# Binding a strand edge on a nematode serine hydrolase

The edge of a β-strand poses a double chemical problem. Its backbone needs precisely aligned hydrogen-bond partners, while the oily side chains around it need complementary shapes. Here the site belongs to a serine hydrolase FSH domain-containing protein from Strongyloidea, and the binder is a 71-residue minibinder.

Target sequence: MREVLNILYCHGLGSSINNRVGTGLVEYFRNTPYYFERLLYRNPGSRHIPWNISEWREDIEKRVDGKEWVVIASSAGCHAALNAAKNRPSNIKGLFLFCPGVSLTFDYVNTITPGGSAALQNGRTLIHPASRGGHEALINRECLQHYLDWQIA

Starting binder: MSGREPIYSRRVGSLKVEAYIVDDILIKVFPDARSPEELEELYKLLPVARAEDVEETYREGDDRYYRPRRR

Computed backbone of the complex, before any changes:
Amino acid sequence: MREVLNILYCHGLGSSINNRVGTGLVEYFRNTPYYFERLLYRNPGSRHIPWNISEWREDIEKRVDGKEWVVIASSAGCHAALNAAKNRPSNIKGLFLFCPGVSLTFDYVNTITPGGSAALQNGRTLIHPASRGGHEALINRECLQHYLDWQIA
Amino acid sequence: MSGREPIYSRRVGSLKVEAYIVDDILIKVFPDARSPEELEELYKLLPVARAEDVEETYREGDDRYYRPRRR
């Protein structure tokens, strides 16, 4: 006997449960036997609020506890989902990774903005540019540190 | 996944969709998914969503496929 699949959608940076992918998945699963849920992180990030990718991972880990899930993730959400799956192998049995964005490094921010690494280390902030119609998000030094603490191999 | 051989790979236009089994987790990757058509590919892949549901793999040309376990 197999359990009915539980499916969790984990959004990307500067996004919400009301994004195009999330709302489309609600419609797709509406008349299926699957249980589908969209996770909204405590702090999804915005132009004014830096995000913490470790908090996203924790939010996922908490939600999947006690059951078996498949996770569908977008962009930066893929970083959090991969690490949650590593920590919760009995709860996350499959991953669908849509355009994974699994790295944010000091070298990478220099490609976004010349001198960006130095600016972050001096306590300034940057704006991560939205791509393909997403939302811009504030980057500070702590944003990068959380990625470094949980690097995807 | 760097250095790993995928259990599933096929082209959708110029993009390659791949899947891997890592520590009993089935991982499916859509690189640069930018269209509603690619979202539909994700939806169609859901019935085989866990590593335990993969019965066997096989090749056709450069593409790799898997069969779902029957229920």

Every structure and binding outcome here is computed, not measured.

The binder's third strand initially pairs with the backbone of target Lys93, Leu95, Leu97 and Cys99, while its helix lies against target Leu25, Tyr28, Phe29 and Phe96. Each variant is compared with the parent, the best design so far. Residues are the binder's unless labelled as the target's.

## 1. A33I and L42I

The backbone of loop residue Ala33 hydrogen-bonds to target Arg132, while Leu42, in the helix, has no steady contact. This variant is predicted to perform on par with the parent and is set aside. Both isoleucines pack against target Phe98, but the hydrogen bond disappears, so gain and loss may cancel.

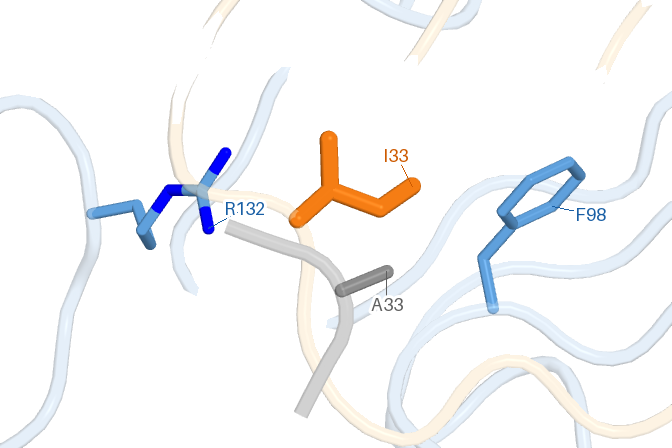
A33I beside target Phe98 and Arg132, with the old side chain gray, the new one orange and target residues blue. The close-ups each come from a single predicted structure, whose polar contacts are dashed; the description keeps to bonds found in a majority of the models.

## 2. I27L, K28R, L46R and R50M

Strand residues Ile27 and Lys28 meet target Leu95 and Leu97 through packing and backbone bonds, respectively. Leu46 in the helix rests on target Phe29 and Phe96, and loop residue Arg50 forms a salt bridge with target Glu68. Modelled binding moves sharply downward, and no reliable complex emerges. Placing a charge among aromatic rings and removing a salt bridge are both plausible causes.

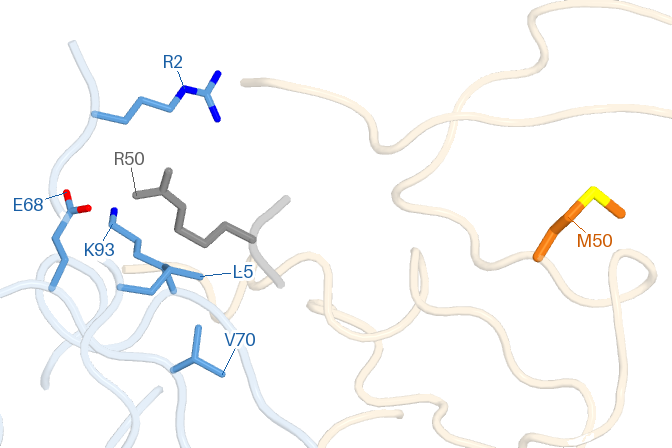
R50M, overlaid on the parent's pose, near target Glu68 and Lys93.

## 3. L39E and Y43G

In the helix, Leu39 grazes target Val21 and Phe98, while Tyr43 lies against target Gly24, Leu25 and Tyr28. The swaps seem to do nothing for predicted binding, so the parent stays. The binder shifts, Gly43 keeps little contact, and Glu39 forms a salt bridge with target Arg20. Either that bridge compensates, or the tyrosine contributes less than its size suggests.

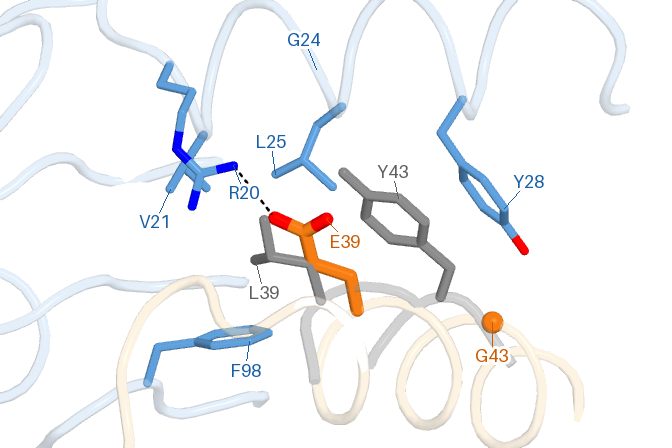
Y43G and L39E with target Arg20, Val21, Leu25 and Tyr28.

## 4. L26T and R69Q

Leu26 makes backbone hydrogen bonds with target Lys93 and Leu95, whereas loop residue Arg69 has no steady partner. Should these swaps be adopted, the target is expected to be held more weakly. The variant's placement becomes uncertain. Threonine offers the same backbone groups, so the parent's contacts do not explain the loss.

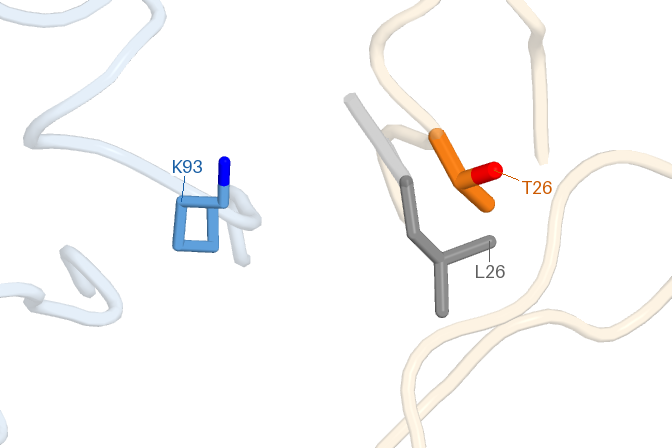
L26T beside target Lys93.

## 5. I25R, R34A, A49Y and D53E

Ile25, on the pairing strand, packs against target Ala85, Gly94 and Leu95. In the loops, Arg34 sits near the like-charged target Arg132, Ala49 brushes target Phe96, and Asp53 has no lasting contact. The variant's predicted performance matches the parent's, and it is not kept. Arg25 still packs on target Ala85 and hydrogen-bonds to its backbone, perhaps replacing lost nonpolar contact. The other new residues make little or no contact.

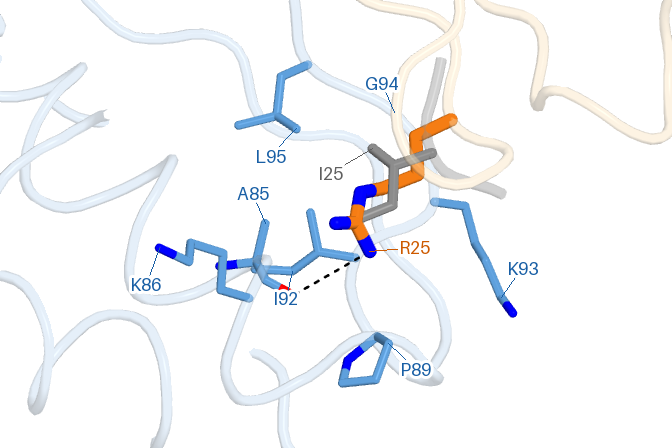
I25R with target Ala85, Lys93, Gly94 and Leu95.

## 6. L46N and E52I

Leu46 covers target Phe29 and Phe96, and loop residue Glu52 lies near another acid, target Glu68. Per the model, binding moves downward, with no dependable pose. Removing a repulsion ought to be favorable, so suspicion falls on Asn46, whose amide would find few hydrogen-bond partners among those rings.

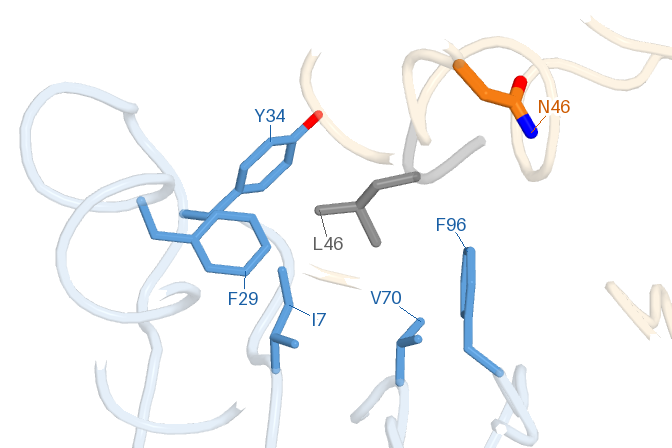
L46N, overlaid on the parent's pose, among target Ile7, Phe29, Tyr34 and Phe96.

## 7. L46Y and R50T

These swaps replace the leucine on target Phe29 and Phe96 and the arginine paired with target Glu68. The change seems to hurt predicted binding badly, leaving no convincing complex. Tyrosine may be too bulky or too polar for the leucine's place, although the missing salt bridge could also be responsible.

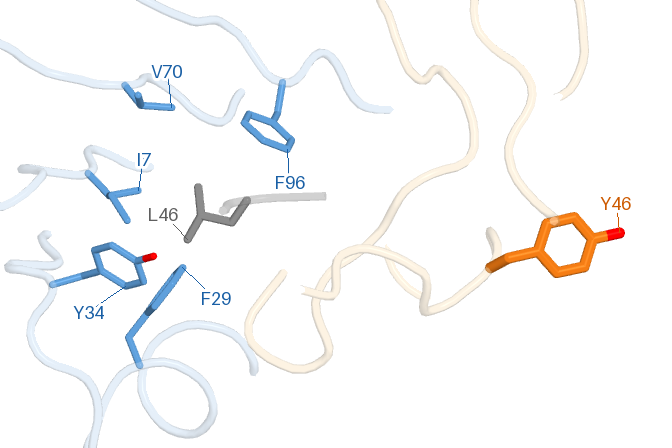
L46Y, overlaid on the parent's pose, among target Ile7, Phe29, Tyr34 and Phe96.

## 8. L42Y, Y43I, E52Q and D53Y

Tyr43 lies on the target helix around Tyr28, Glu52 is close to target Glu68, and Leu42 and Asp53 lack steady contacts. Adopting this set is predicted to loosen the hold on the target. The model cannot place the variant reliably. Tyr42 might crowd the space where isoleucine fits, but no swap is isolated.

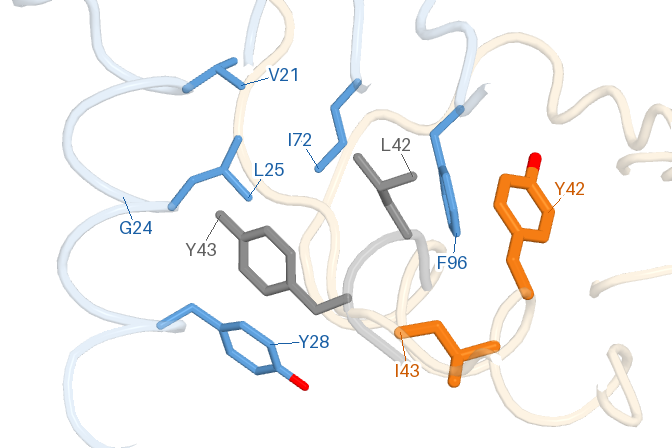
Y43I and L42Y, overlaid on the parent's pose, near target Leu25, Tyr28, Ile72 and Phe96.

## 9. I25F, F30I, L42Y and R71G

Ile25 packs on target Ala85 and Leu95. Phe30 bonds to the backbone of target Leu97 and Cys99 and leans on target Phe98. Neither Leu42 nor the terminal Arg71 makes steady contact. The variant is predicted to perform worse than the parent, and its pose is unresolved. Reshaping both ends of the strand may disturb pairing, and Tyr42 is again a suspect.

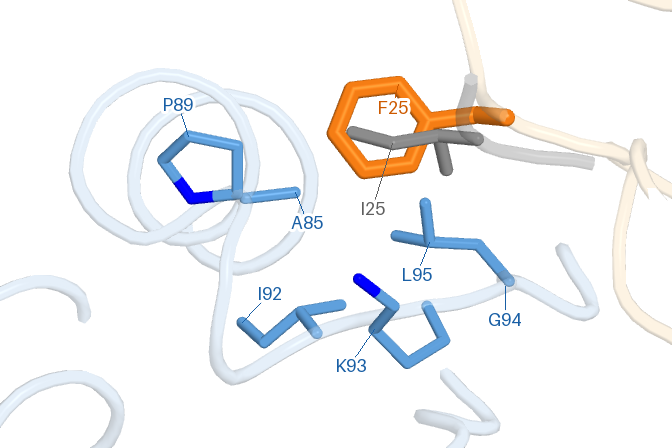
I25F with target Ala85, Lys93, Gly94 and Leu95.

## 10. K28H and Y43V

Lys28 pairs with the backbone of target Leu95 and Leu97 and packs on target Phe96. Tyr43 spans target Gly24, Leu25 and Tyr28. Modelled binding moves sharply upward, and this variant becomes the parent.

His28 preserves the lysine's contacts, while Val43 packs only on target Tyr28. The binder shifts, bringing Leu39 onto target Gly24 and Leu25, and Leu42 onto target Ile72. A smaller residue at 43 may let the helix settle closer. Yet the glycine and isoleucine variants bring no gain, so size alone is not the explanation, and His28 may contribute.

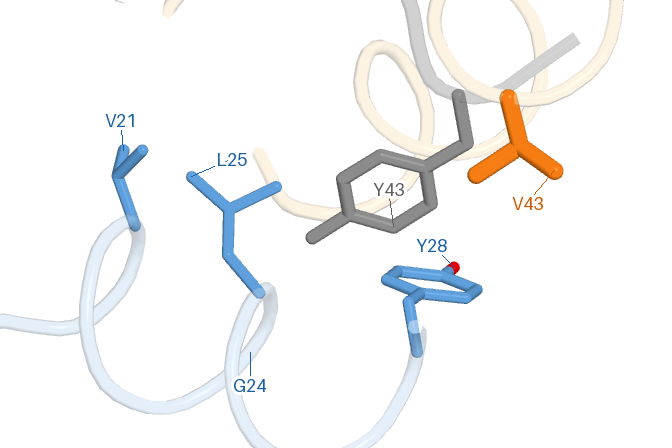
Y43V against target Val21, Gly24, Leu25 and Tyr28.

## 11. I25M, H28F, V43I and D53N

Ile25 contacts target Ala85 and Leu95, His28 sits on target Phe96, and Val43 meets target Tyr28. Asp53 has no steady partner. These swaps seem to hurt greatly in the prediction, which yields no trustworthy pose. Both variants containing Ile43 fare poorly, hinting at tight space, though Phe28 or the other swaps could be the cause.

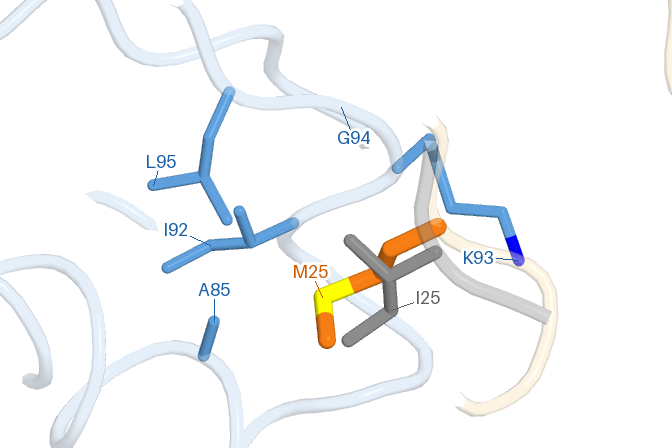
I25M with target Ala85, Lys93 and Leu95.

## 12. F30H, P36A, L39Y and L46P

Phe30 and Leu39 both touch target Phe98, Pro36 skims target Arg20 and Tyr28, and Leu46 nestles among target Ile7, Phe29, Tyr34 and Phe96. With these swaps, the target is expected to be held about equally tightly, so the parent stands.

His30 preserves strand pairing, Ala36 makes only light contact, and Tyr39 hydrogen-bonds to target Ser74. Pro46 packs only on target Phe96, but the shifted binder gains contacts with target Trp150 and Ile152. These gains may compensate, and proline, although it strains helices, at least keeps position 46 nonpolar.

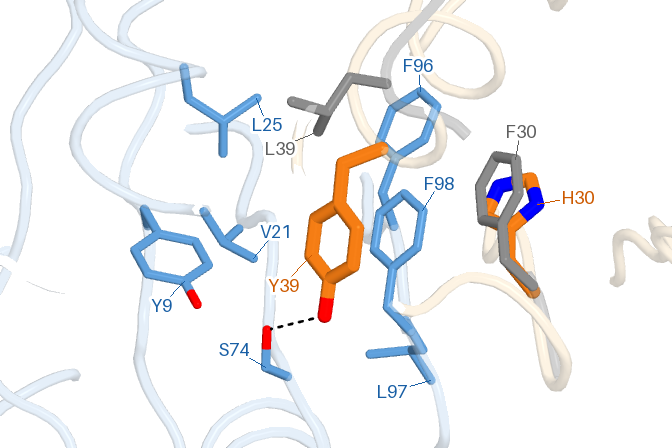
L39Y and F30H near target Val21, Leu25, Ser74 and Phe98.

## 13. E40D and L45H

In the helix, Glu40 just reaches target Tyr28, and Leu45 packs on target Phe96. This variant is predicted to outperform the parent and replaces it. Asp40 has no steady contact, His45 only brushes target Phe96, and Leu46 trades target Tyr34 for target Tyr28. These contacts offer no clear reason for the gain.

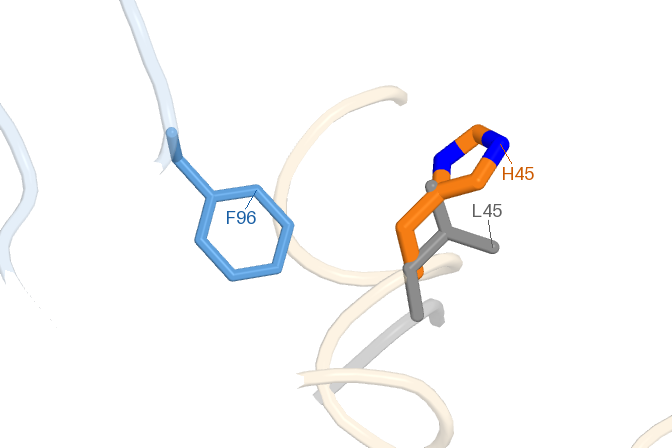
L45H beside target Phe96.

## 14. F30Y and A49G

Phe30 now packs on target Phe96 and Phe98, and Ala49 on target Val70 and Phe96. Relative to the parent, computed binding moves downward. Tyr30 retains the phenylalanine's contacts, but Gly49 only grazes the surface, and Pro36 and Leu39 each lose a contact. Losing the alanine's methyl group or introducing a hydroxyl among nonpolar rings could account for the decline.

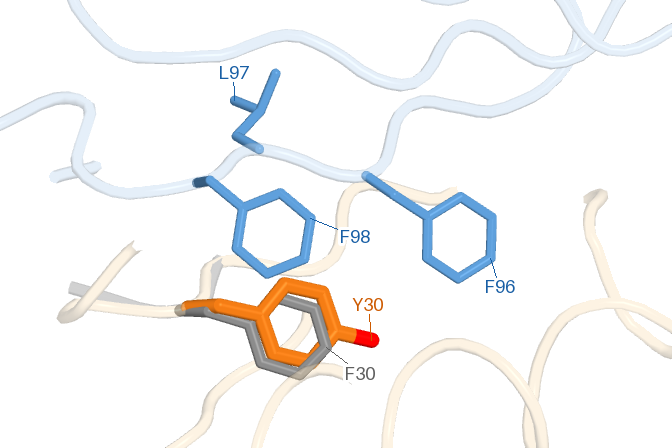
F30Y with target Phe96, Leu97 and Phe98.

## 15. L46D and D53Y

In this parent, Leu46 touches target Tyr28, Phe29 and Phe96, and Asp53 forms a salt bridge with target Arg2. The change seems to hurt predicted binding severely, and no credible pose remains. Burying a carboxylate among aromatic rings is probably costly, as the other polar swaps at 46 suggest, and tyrosine cannot maintain the salt bridge.

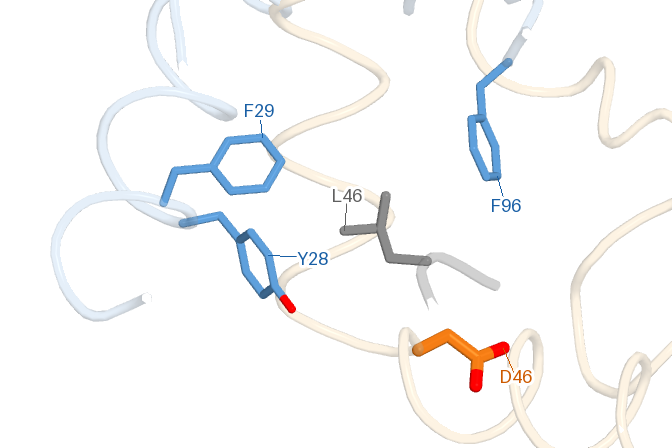
L46D, overlaid on the parent's pose, among target Tyr28, Phe29 and Phe96.

## 16. G3R, H28F, A33P and A51I

His28 pairs with the target strand and packs on target Phe96. Loop residues Gly3, Ala33 and Ala51 lightly touch target Gln151, Phe98 and Lys93, respectively. Should these swaps be adopted, the predicted hold is far weaker.

Phe28 keeps the histidine's contacts and the loop swaps add none, while Leu26 loses its backbone bond to target Lys93. Both Phe28 variants fall steeply, suggesting a poor fit, though the contacts do not reveal why.

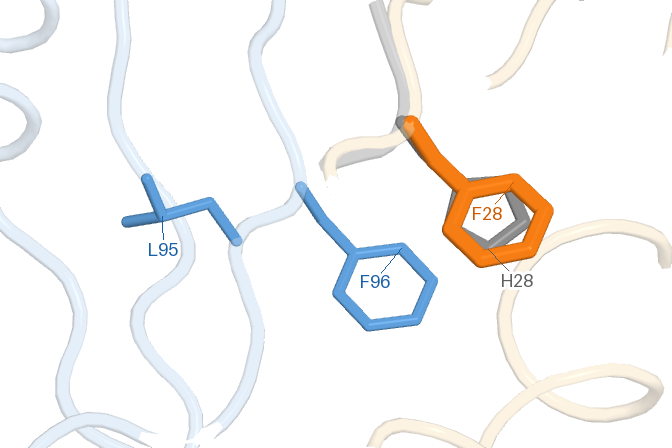
H28F with target Leu95 and Phe96.

## 17. P31D, A33V, E38Y and P47A

Loop residues Pro31 and Ala33 skim the target around Cys99, while Glu38 and Pro47 in the helix have no steady contacts. The variant is predicted to perform better than the parent and is kept.

Val33 packs on target Phe98 and Cys99, and Tyr38 also reaches target Phe98. Asp31 and Ala47 add little or no contact. Fuller coverage of that ring may explain the gain, although the earlier Ile33 variant touches it without benefit. The bond from Leu26 to target Lys93 is lost here too, so it appears dispensable.

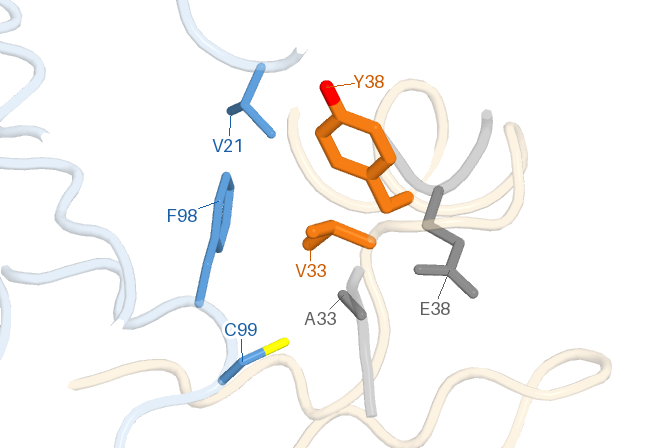
A33V and E38Y near target Val21, Phe98 and Cys99.

## What this target wants from a binder

Variant 17 is the best design overall, predicted to bind far better than the start through a confidently modelled interface. It carries K28H, P31D, A33V, E38Y, E40D, Y43V, L45H and P47A.

Final binder: MSGREPIYSRRVGSLKVEAYIVDDILIHVFDDVRSPEYLDELVKHLAVARAEDVEETYREGDDRYYRPRRR

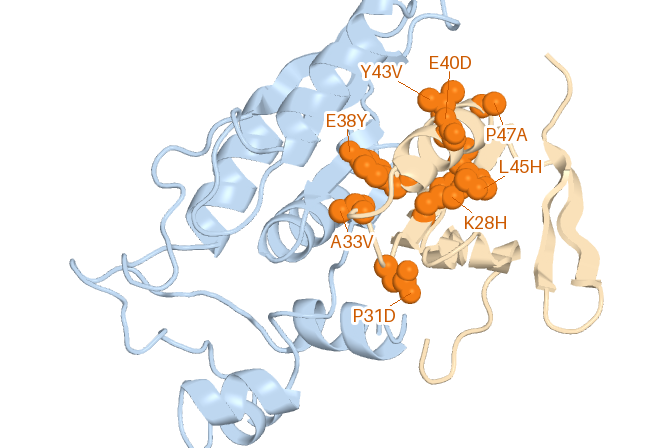
The final complex, with the target pale blue, the binder pale orange and side chains that differ from the start as orange spheres.

The predictions favor a strand whose positions 26, 28 and 30 pair with the backbone of target Leu95, Leu97 and Cys99. Nonpolar Ile25, Ile27 and Val29 pack along target Leu95, Leu97 and Pro100, while His28 and Phe30 cover target Phe96.

They also favor compact aliphatic side chains in and just beyond the helix: Leu42 on target Ile72, Val43 on target Tyr28, Leu46 between target Phe29 and Phe96, and Ala49 on target Val70. Target Phe98 is covered by Phe30, Val33, Tyr38 and Leu42.

Because every variant combines swaps, these preferences remain inferences. The clearest thing to avoid is a charged, polar or bulky residue at 46. The predictions also argue against phenylalanine at 28, tyrosine at 42 and isoleucine at 43, and give no support for replacing Arg50.